The starting design is a 73-residue minibinder that lays two helices against the signal recognition particle 19 kDa protein of Thermogladius calderae. All structures and binding effects described here come from prediction, not from measurement.

Target sequence: MSREYEKRKVVIYPHYIDCSSTRSEGRRVPKSLCVPNPTLEEIEKAARRLGFEVEVEADKKYPRMWRKAGRVVVNKVFSKTRLLKLISMELKKTRG

Starting design: PSPGERAELQRKKMETLAKMTIVLRAYLRASRIEREGLAAGDMRTARRARRTMEIYDPMGPALNARDEYLDNQ

Folding the sequences together gives this model.
Amino acid sequence: MSREYEKRKVVIYPHYIDCSSTRSEGRRVPKSLCVPNPTLEEIEKAARRLGFEVEVEADKKYPRMWRKAGRVVVNKVFSKTRLLKLISMELKKTRG
Amino acid sequence: PSPGERAELQRKKMETLAKMTIVLRAYLRASRIEREGLAAGDMRTARRARRTMEIYDPMGPALNARDEYLDNQ
């Protein structure tokens, strides 16, 4: 990995790892790794436990979008797909 | 596949993900040390941390490939 990857970001939406979402609705981890109704705080904490510098961007501009929960932003280190699996695993440890 | 074969496949998948977690944590720790060294003007520490990151760098793609292989079994 080069220094250029350190400037790139990966955006993580809660629906990427949410058991309540189907793949067509945007879930990007398998059901065996998903977490039901993950919060931004839980995702942030999981990413920080892995060692990421984390930025949280809550969506306060769209209050009537009751499903919108904002997003977590981390530096891109590995593939997004694998990163999501690792964050999901870490979050499951926090919950159980 | 039999229930026993499915259980063994799941064990291998979880083992691979656990190894990826270890590599990721080591890489990110070294990255933080490099950043702190550069900010402090400690080039010896920063360069050592960068070399550590380079050691872990090829392990990521190999573990990604294994995770992908296991997903397709």

On the binder's first helix, Leu17, Met20, Leu24 and Leu28 cover a largely nonpolar target surface that includes Leu50, Phe52, Val77, Phe78, Leu86 and Met89. On its second helix, Asp67 and Asp71 face the target's positively charged Arg82 and Lys85.

What does Gly37Ala do in the first helix? The substitution is predicted to be neutral, and the starting design remains the running best. Alanine generally suits a helix better than glycine, but neither makes a lasting target contact here.

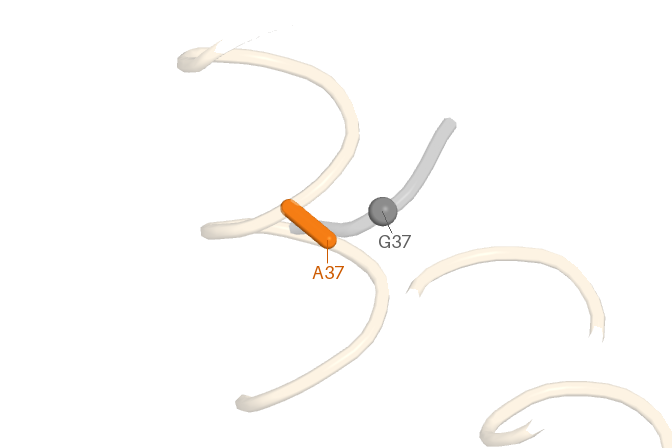
Gly37Ala is shown with the old side chain gray and the new one orange; target residues, blue in close-ups, are too distant to appear. In every panel, a dashed line is a polar contact in that particular model; the text goes by what most predictions agree on, which may be fewer bonds.

How does Met20Trp fare in the same helix? By the model, this variant is less likely to bind. Tryptophan lies against the target's Arg82 and Leu86 just as methionine does, so its rigid, bulky ring may simply fit less well than a flexible chain.

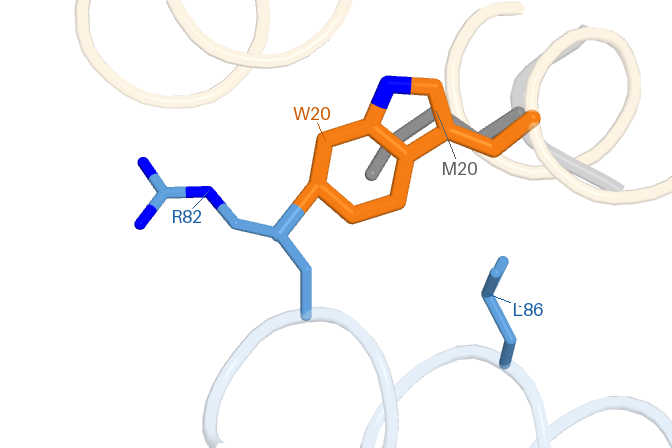
Met20Trp is shown beside target Arg82 and Leu86.

What follows from Asp57Asn in the second helix? The predicted effect is neutral. Aspartate touches the target's Met1 and hydrogen-bonds to its backbone, while asparagine keeps neither contact, suggesting that this attachment contributes little.

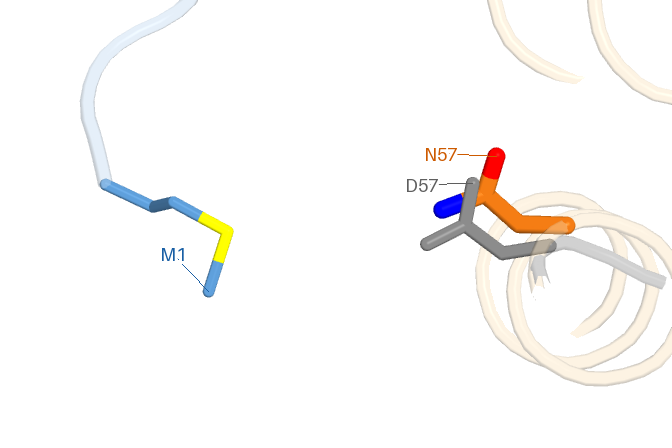
Asp57Asn is shown near target Met1.

What happens with Thr21Asp + Asn64Asp, one in each helix? This step is predicted to be beneficial and gives a new running best. Binder Asn64 only rests against target Arg82, whereas Asp64 adds a salt bridge to it and a hydrogen bond to target Ser79. Binder Thr21 grazes the target's Leu50 and Leu86, and Asp21 sits near the like charge of target Glu90. Position 64 looks the likelier source of the gain, but neither substitution is tested alone.

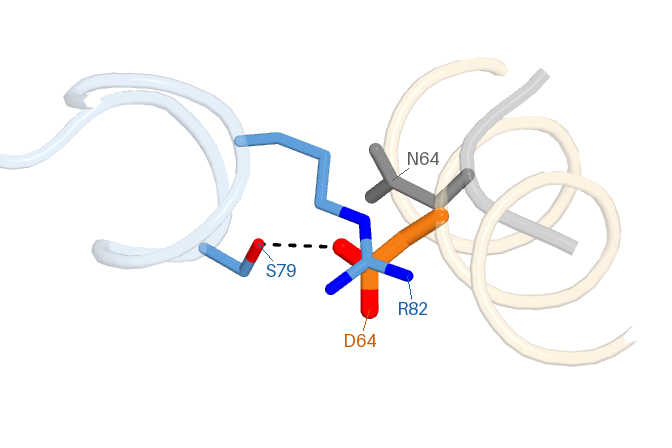
Asn64Asp is shown with target Ser79 and Arg82.

How does the design respond to Leu24Lys in the first helix? It is far less likely to bind, by the model. Leucine nestles among the target's Leu50, Phe52, Val77 and Phe78, and with lysine the binder cannot be placed reliably. Burying a charge among these nonpolar side chains is probably too costly.

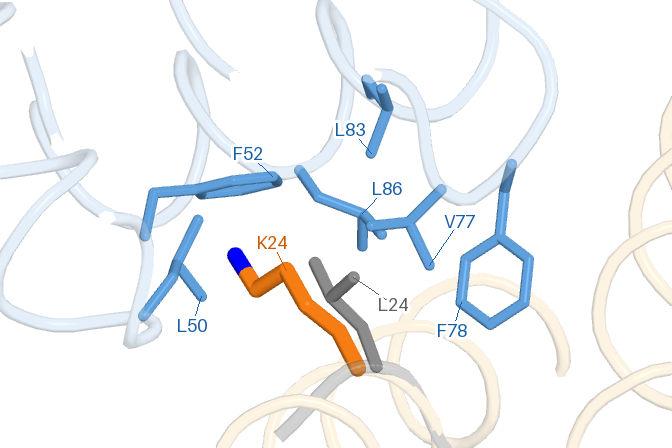
Leu24Lys is overlaid on the earlier pose, among target Leu50, Phe52, Val77, Phe78, Leu83 and Leu86.

What comes of Pro61Ala in the second helix? It is predicted to be beneficial and joins the running best. Neither residue holds a target contact, but nearby binder Asp64 now reaches target Phe78 and hydrogen-bonds to the backbone of Ser79. The backbone of binder Asp67 also bonds to target Arg82. Removing proline, which interrupts helical hydrogen bonding, may let this stretch settle against the target.

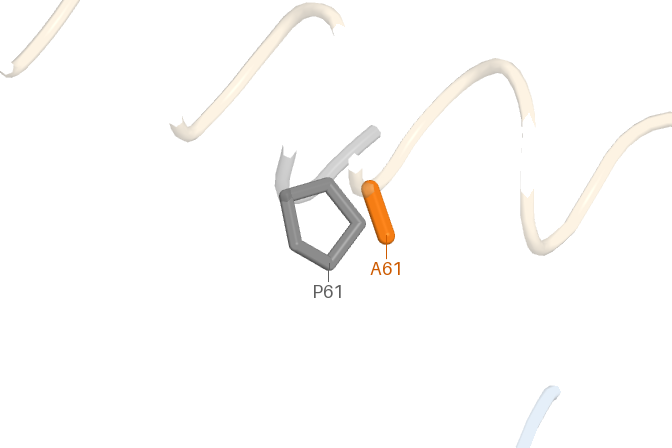
Pro61Ala is shown with no target residue near enough to draw.

And Gly60Lys, next door? By the model, the design is more likely to bind, and it becomes the running best. Glycine only brushes the target's Phe78, while lysine lies against both Val77 and Phe78. Its long hydrocarbon stem plausibly covers them while leaving the charged tip in water. Binder Asp67 and Glu68 each give up a contact with target Arg82.

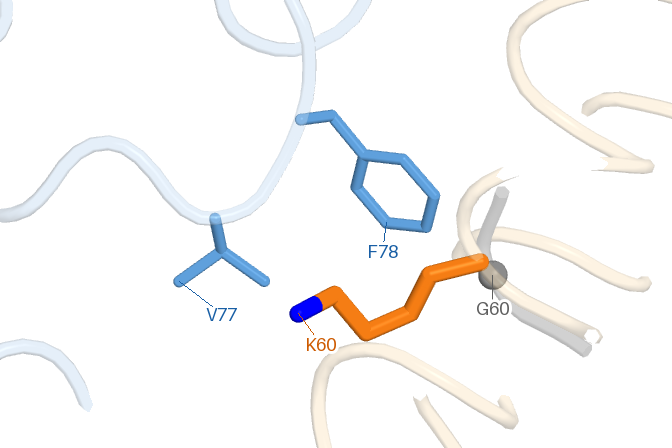
Gly60Lys is shown with target Val77 and Phe78.

What is the effect of Leu28Glu + Glu68Asp, across the two helices? The pair is predicted to be strongly deleterious, and no dependable bound arrangement emerges. In the running best, Leu28 covers the target's Gly51 and Phe52, while Glu68 hardly reaches target Arg82. Putting a charge on the nonpolar contact is the likelier cause, though this step cannot separate the two.

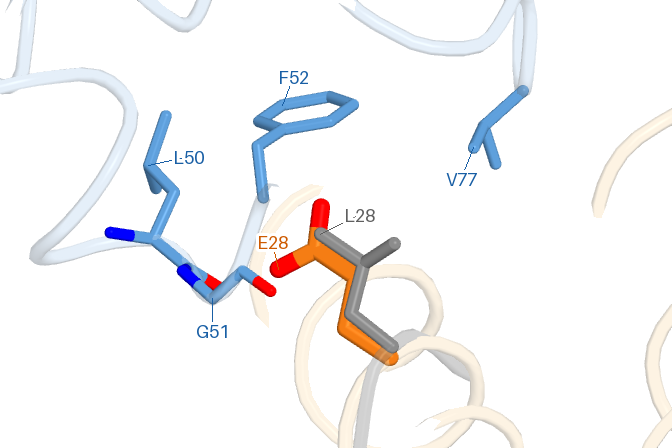
Leu28Glu is overlaid on the earlier pose, beside target Leu50, Gly51, Phe52 and Val77.

Where does Asp64Thr leave the design? The substitution is predicted to be neutral, so aspartate stays. Threonine gives up the hydrogen bonds to target Ser79 and only skims Phe78 and Arg82, while binder Lys60 gains a hydrogen bond to the backbone of target Val77. The Ser79 bonds therefore seem dispensable, or at least replaceable.

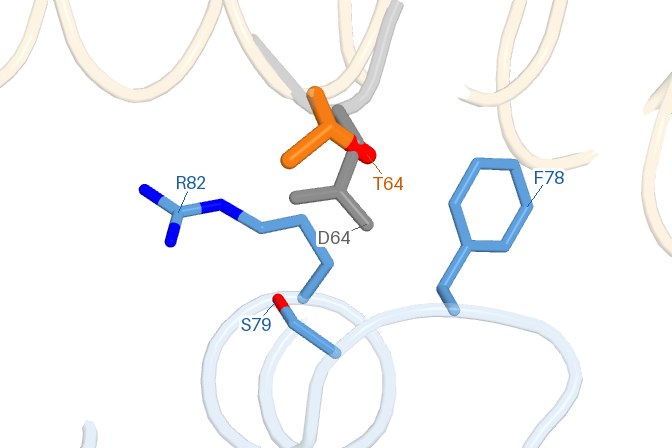
Asp64Thr is shown with target Phe78, Ser79 and Arg82.

What about Asp64Pro at the same position? The model makes this variant much less likely to bind. Proline trades the target's Phe78 and Ser79 for contact with Arg82, and binder Pro58 displaces Lys60 on target Val77 and Phe78. Since threonine is tolerated without the Ser79 bonds, a distorted helix is the more plausible explanation.

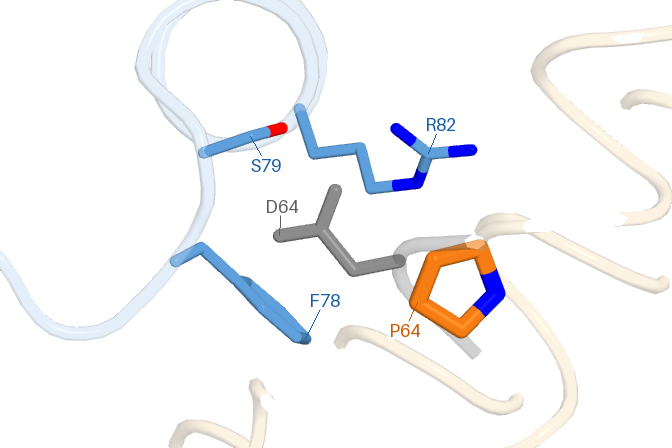
Asp64Pro is shown beside target Phe78, Ser79 and Arg82.

How does Leu17Asp play out in the first helix? It is predicted to be deleterious. Leucine leans on the target's Lys85 and Met89. Aspartate still touches Met89 and forms a salt bridge with Lys85, but binder Asp71 loses its own bridge to that lysine. The design apparently sacrifices nonpolar surface just to exchange one ion pair for another.

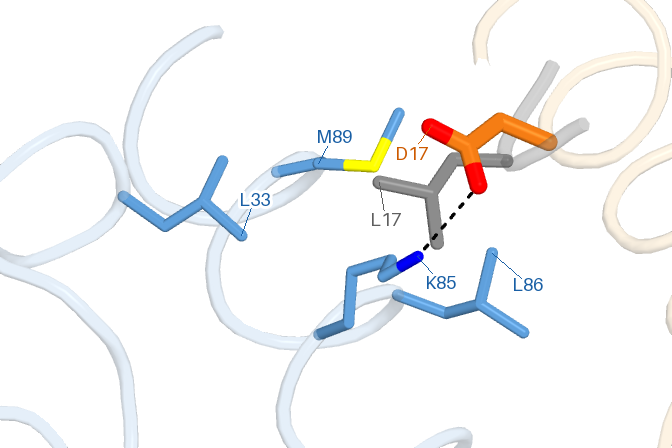
Leu17Asp is shown among target Leu33, Lys85, Leu86 and Met89.

What do Leu17Ile + Asp67Glu do together? The prediction is neutral, and the running best stands. Isoleucine keeps contact with target Met89, though not Lys85, and glutamate preserves the second helix's salt bridges to target Arg82 and Lys85. Retaining each position's chemical character seems sufficient in this pairing.

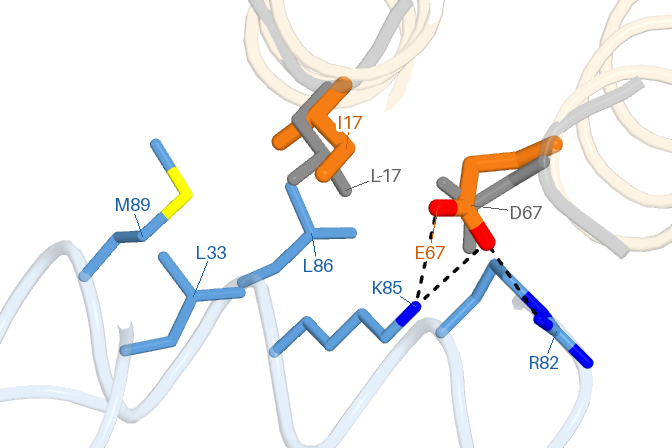
Leu17Ile + Asp67Glu is shown with target Leu33, Arg82, Lys85, Leu86 and Met89.

What does Met20Lys bring to the first helix? Its predicted effect is strongly deleterious. Methionine now touches the target's Phe78, Arg82 and Leu86, and lysine keeps Phe78 and Leu86 but not Arg82. Binder Asp67 loses its salt bridge to that arginine, and binder Asp64 parts from target Ser79. A positive charge probably suits neither the nonpolar pocket nor the arginine beside it.

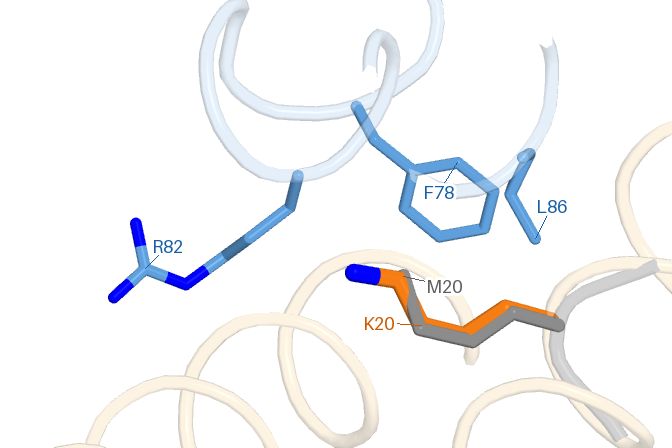
Met20Lys is shown with target Phe78, Arg82 and Leu86.

How does Arg50Ala turn out in the second helix? By the model, binding is about as likely as before, and the substitution is not kept. Arginine forms a salt bridge with target Glu6 but also sits near target Arg3, which alanine merely grazes. Losing an attraction and a repulsion together may cancel out.

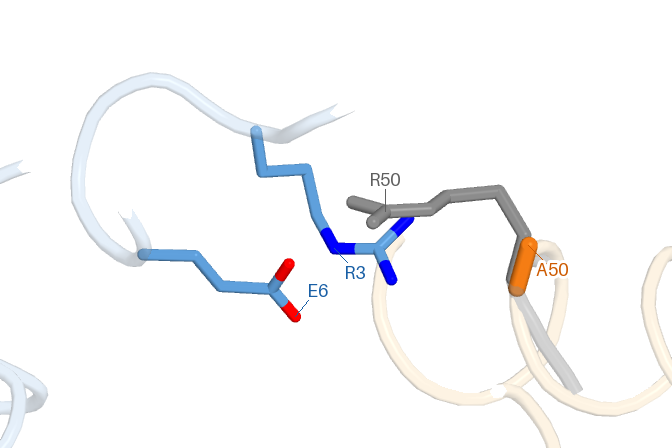
Arg50Ala is shown near target Arg3 and Glu6.

What results from Met20Arg + Lys60Arg? This variant is far less likely to bind, by the model. Binder Arg20 loses target Phe78 and brings its charge close to target Arg82, and binder Asp64 again lets go of target Ser79. Binder Arg60 still covers the target's Val77 and Phe78, adding a hydrogen bond to the Val77 backbone. The resemblance to Met20Lys points to position 20, although neither arginine is tested separately.

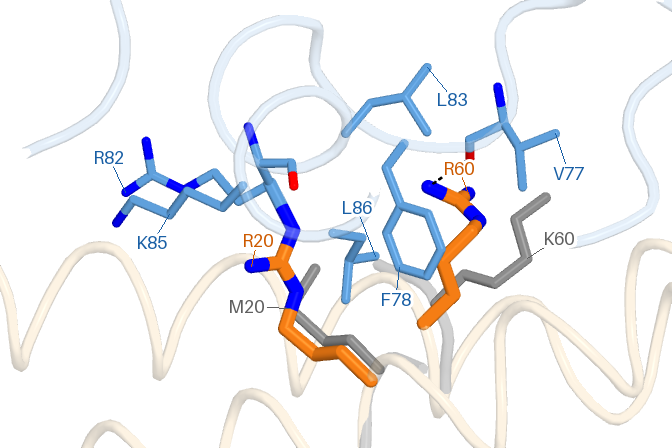
Met20Arg + Lys60Arg is shown with target Val77, Phe78, Arg82, Leu83, Lys85 and Leu86.

How does Leu24Val + Asp64Thr compare with the running best? The step is predicted to be deleterious. The shorter valine retains the target's Phe78 and Leu86 but no longer reaches Leu50, Phe52 or Val77, and threonine again drops the bonds to target Ser79. Because Asp64Thr alone is predicted to be neutral, the loss probably comes from underfilling the pocket at position 24.

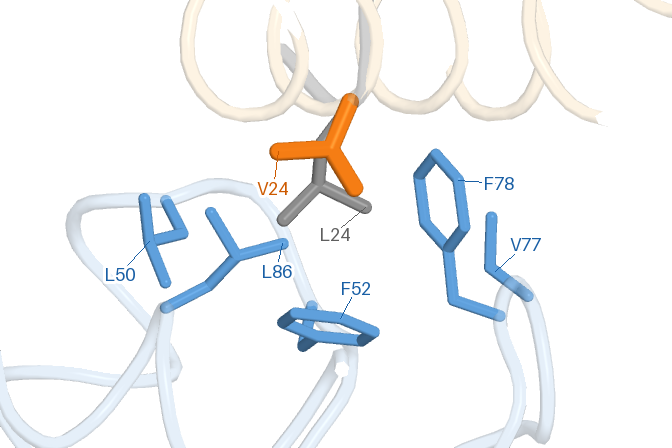
Leu24Val is shown among target Leu50, Phe52, Val77, Phe78 and Leu86.

What does Glu68Gln do in the second helix? It is predicted to be neutral and is not carried forward. Both side chains make only glancing contact with target Arg82, so the charge here seems to matter little.

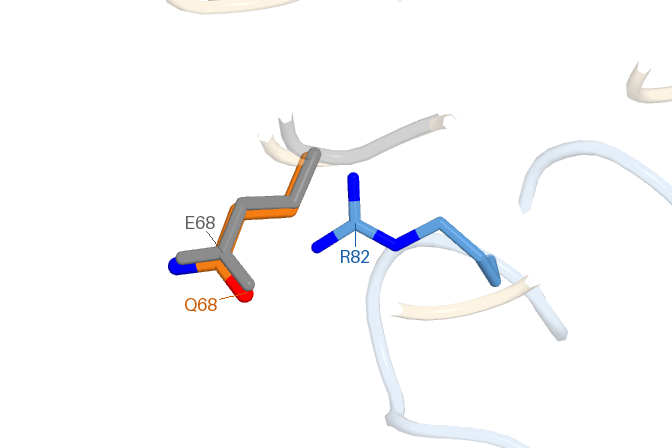
Glu68Gln is shown near target Arg82.

The best design overall carries Thr21Asp + Gly60Lys + Pro61Ala + Asn64Asp. By the model, it is far more likely to bind than the starting design, and its interface is predicted with confidence.

Final design: PSPGERAELQRKKMETLAKMDIVLRAYLRASRIEREGLAAGDMRTARRARRTMEIYDPMKAALDARDEYLDNQ

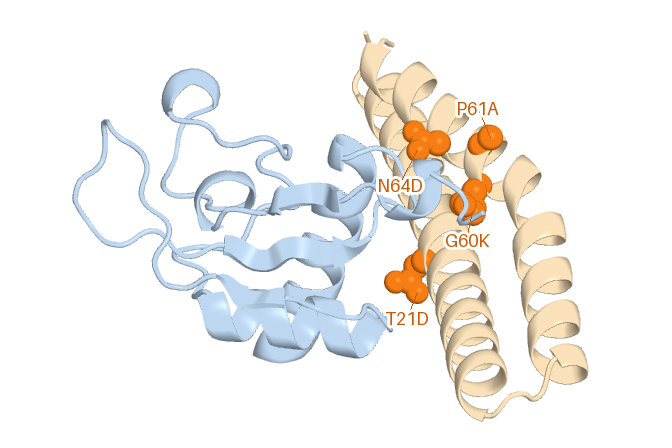
The final complex is shown with the target pale blue, the binder pale orange and the side chains that differ from the start as orange spheres.

The predictions favor a binder whose first helix presents an uncharged, well-fitted core. Leu24 spans the target's Leu50, Phe52, Val77, Phe78 and Leu86, with flexible Met20 alongside and nonpolar side chains at position 17 and probably 28. On the second helix, they favor alanine over proline at 61 and a long side chain such as lysine at 60, covering target Val77 and Phe78. Position 64 accepts aspartate or threonine, and acidic residues at 67 and 71 pair with target Arg82 and Lys85. Binder positions 37, 50, 57 and 68 tolerate the single substitutions tried. The predictions argue against charges in the nonpolar core, especially a positive one at 20 or 24, and against a bulky ring at 20, a shorter side chain at 24, or proline at 61 or 64.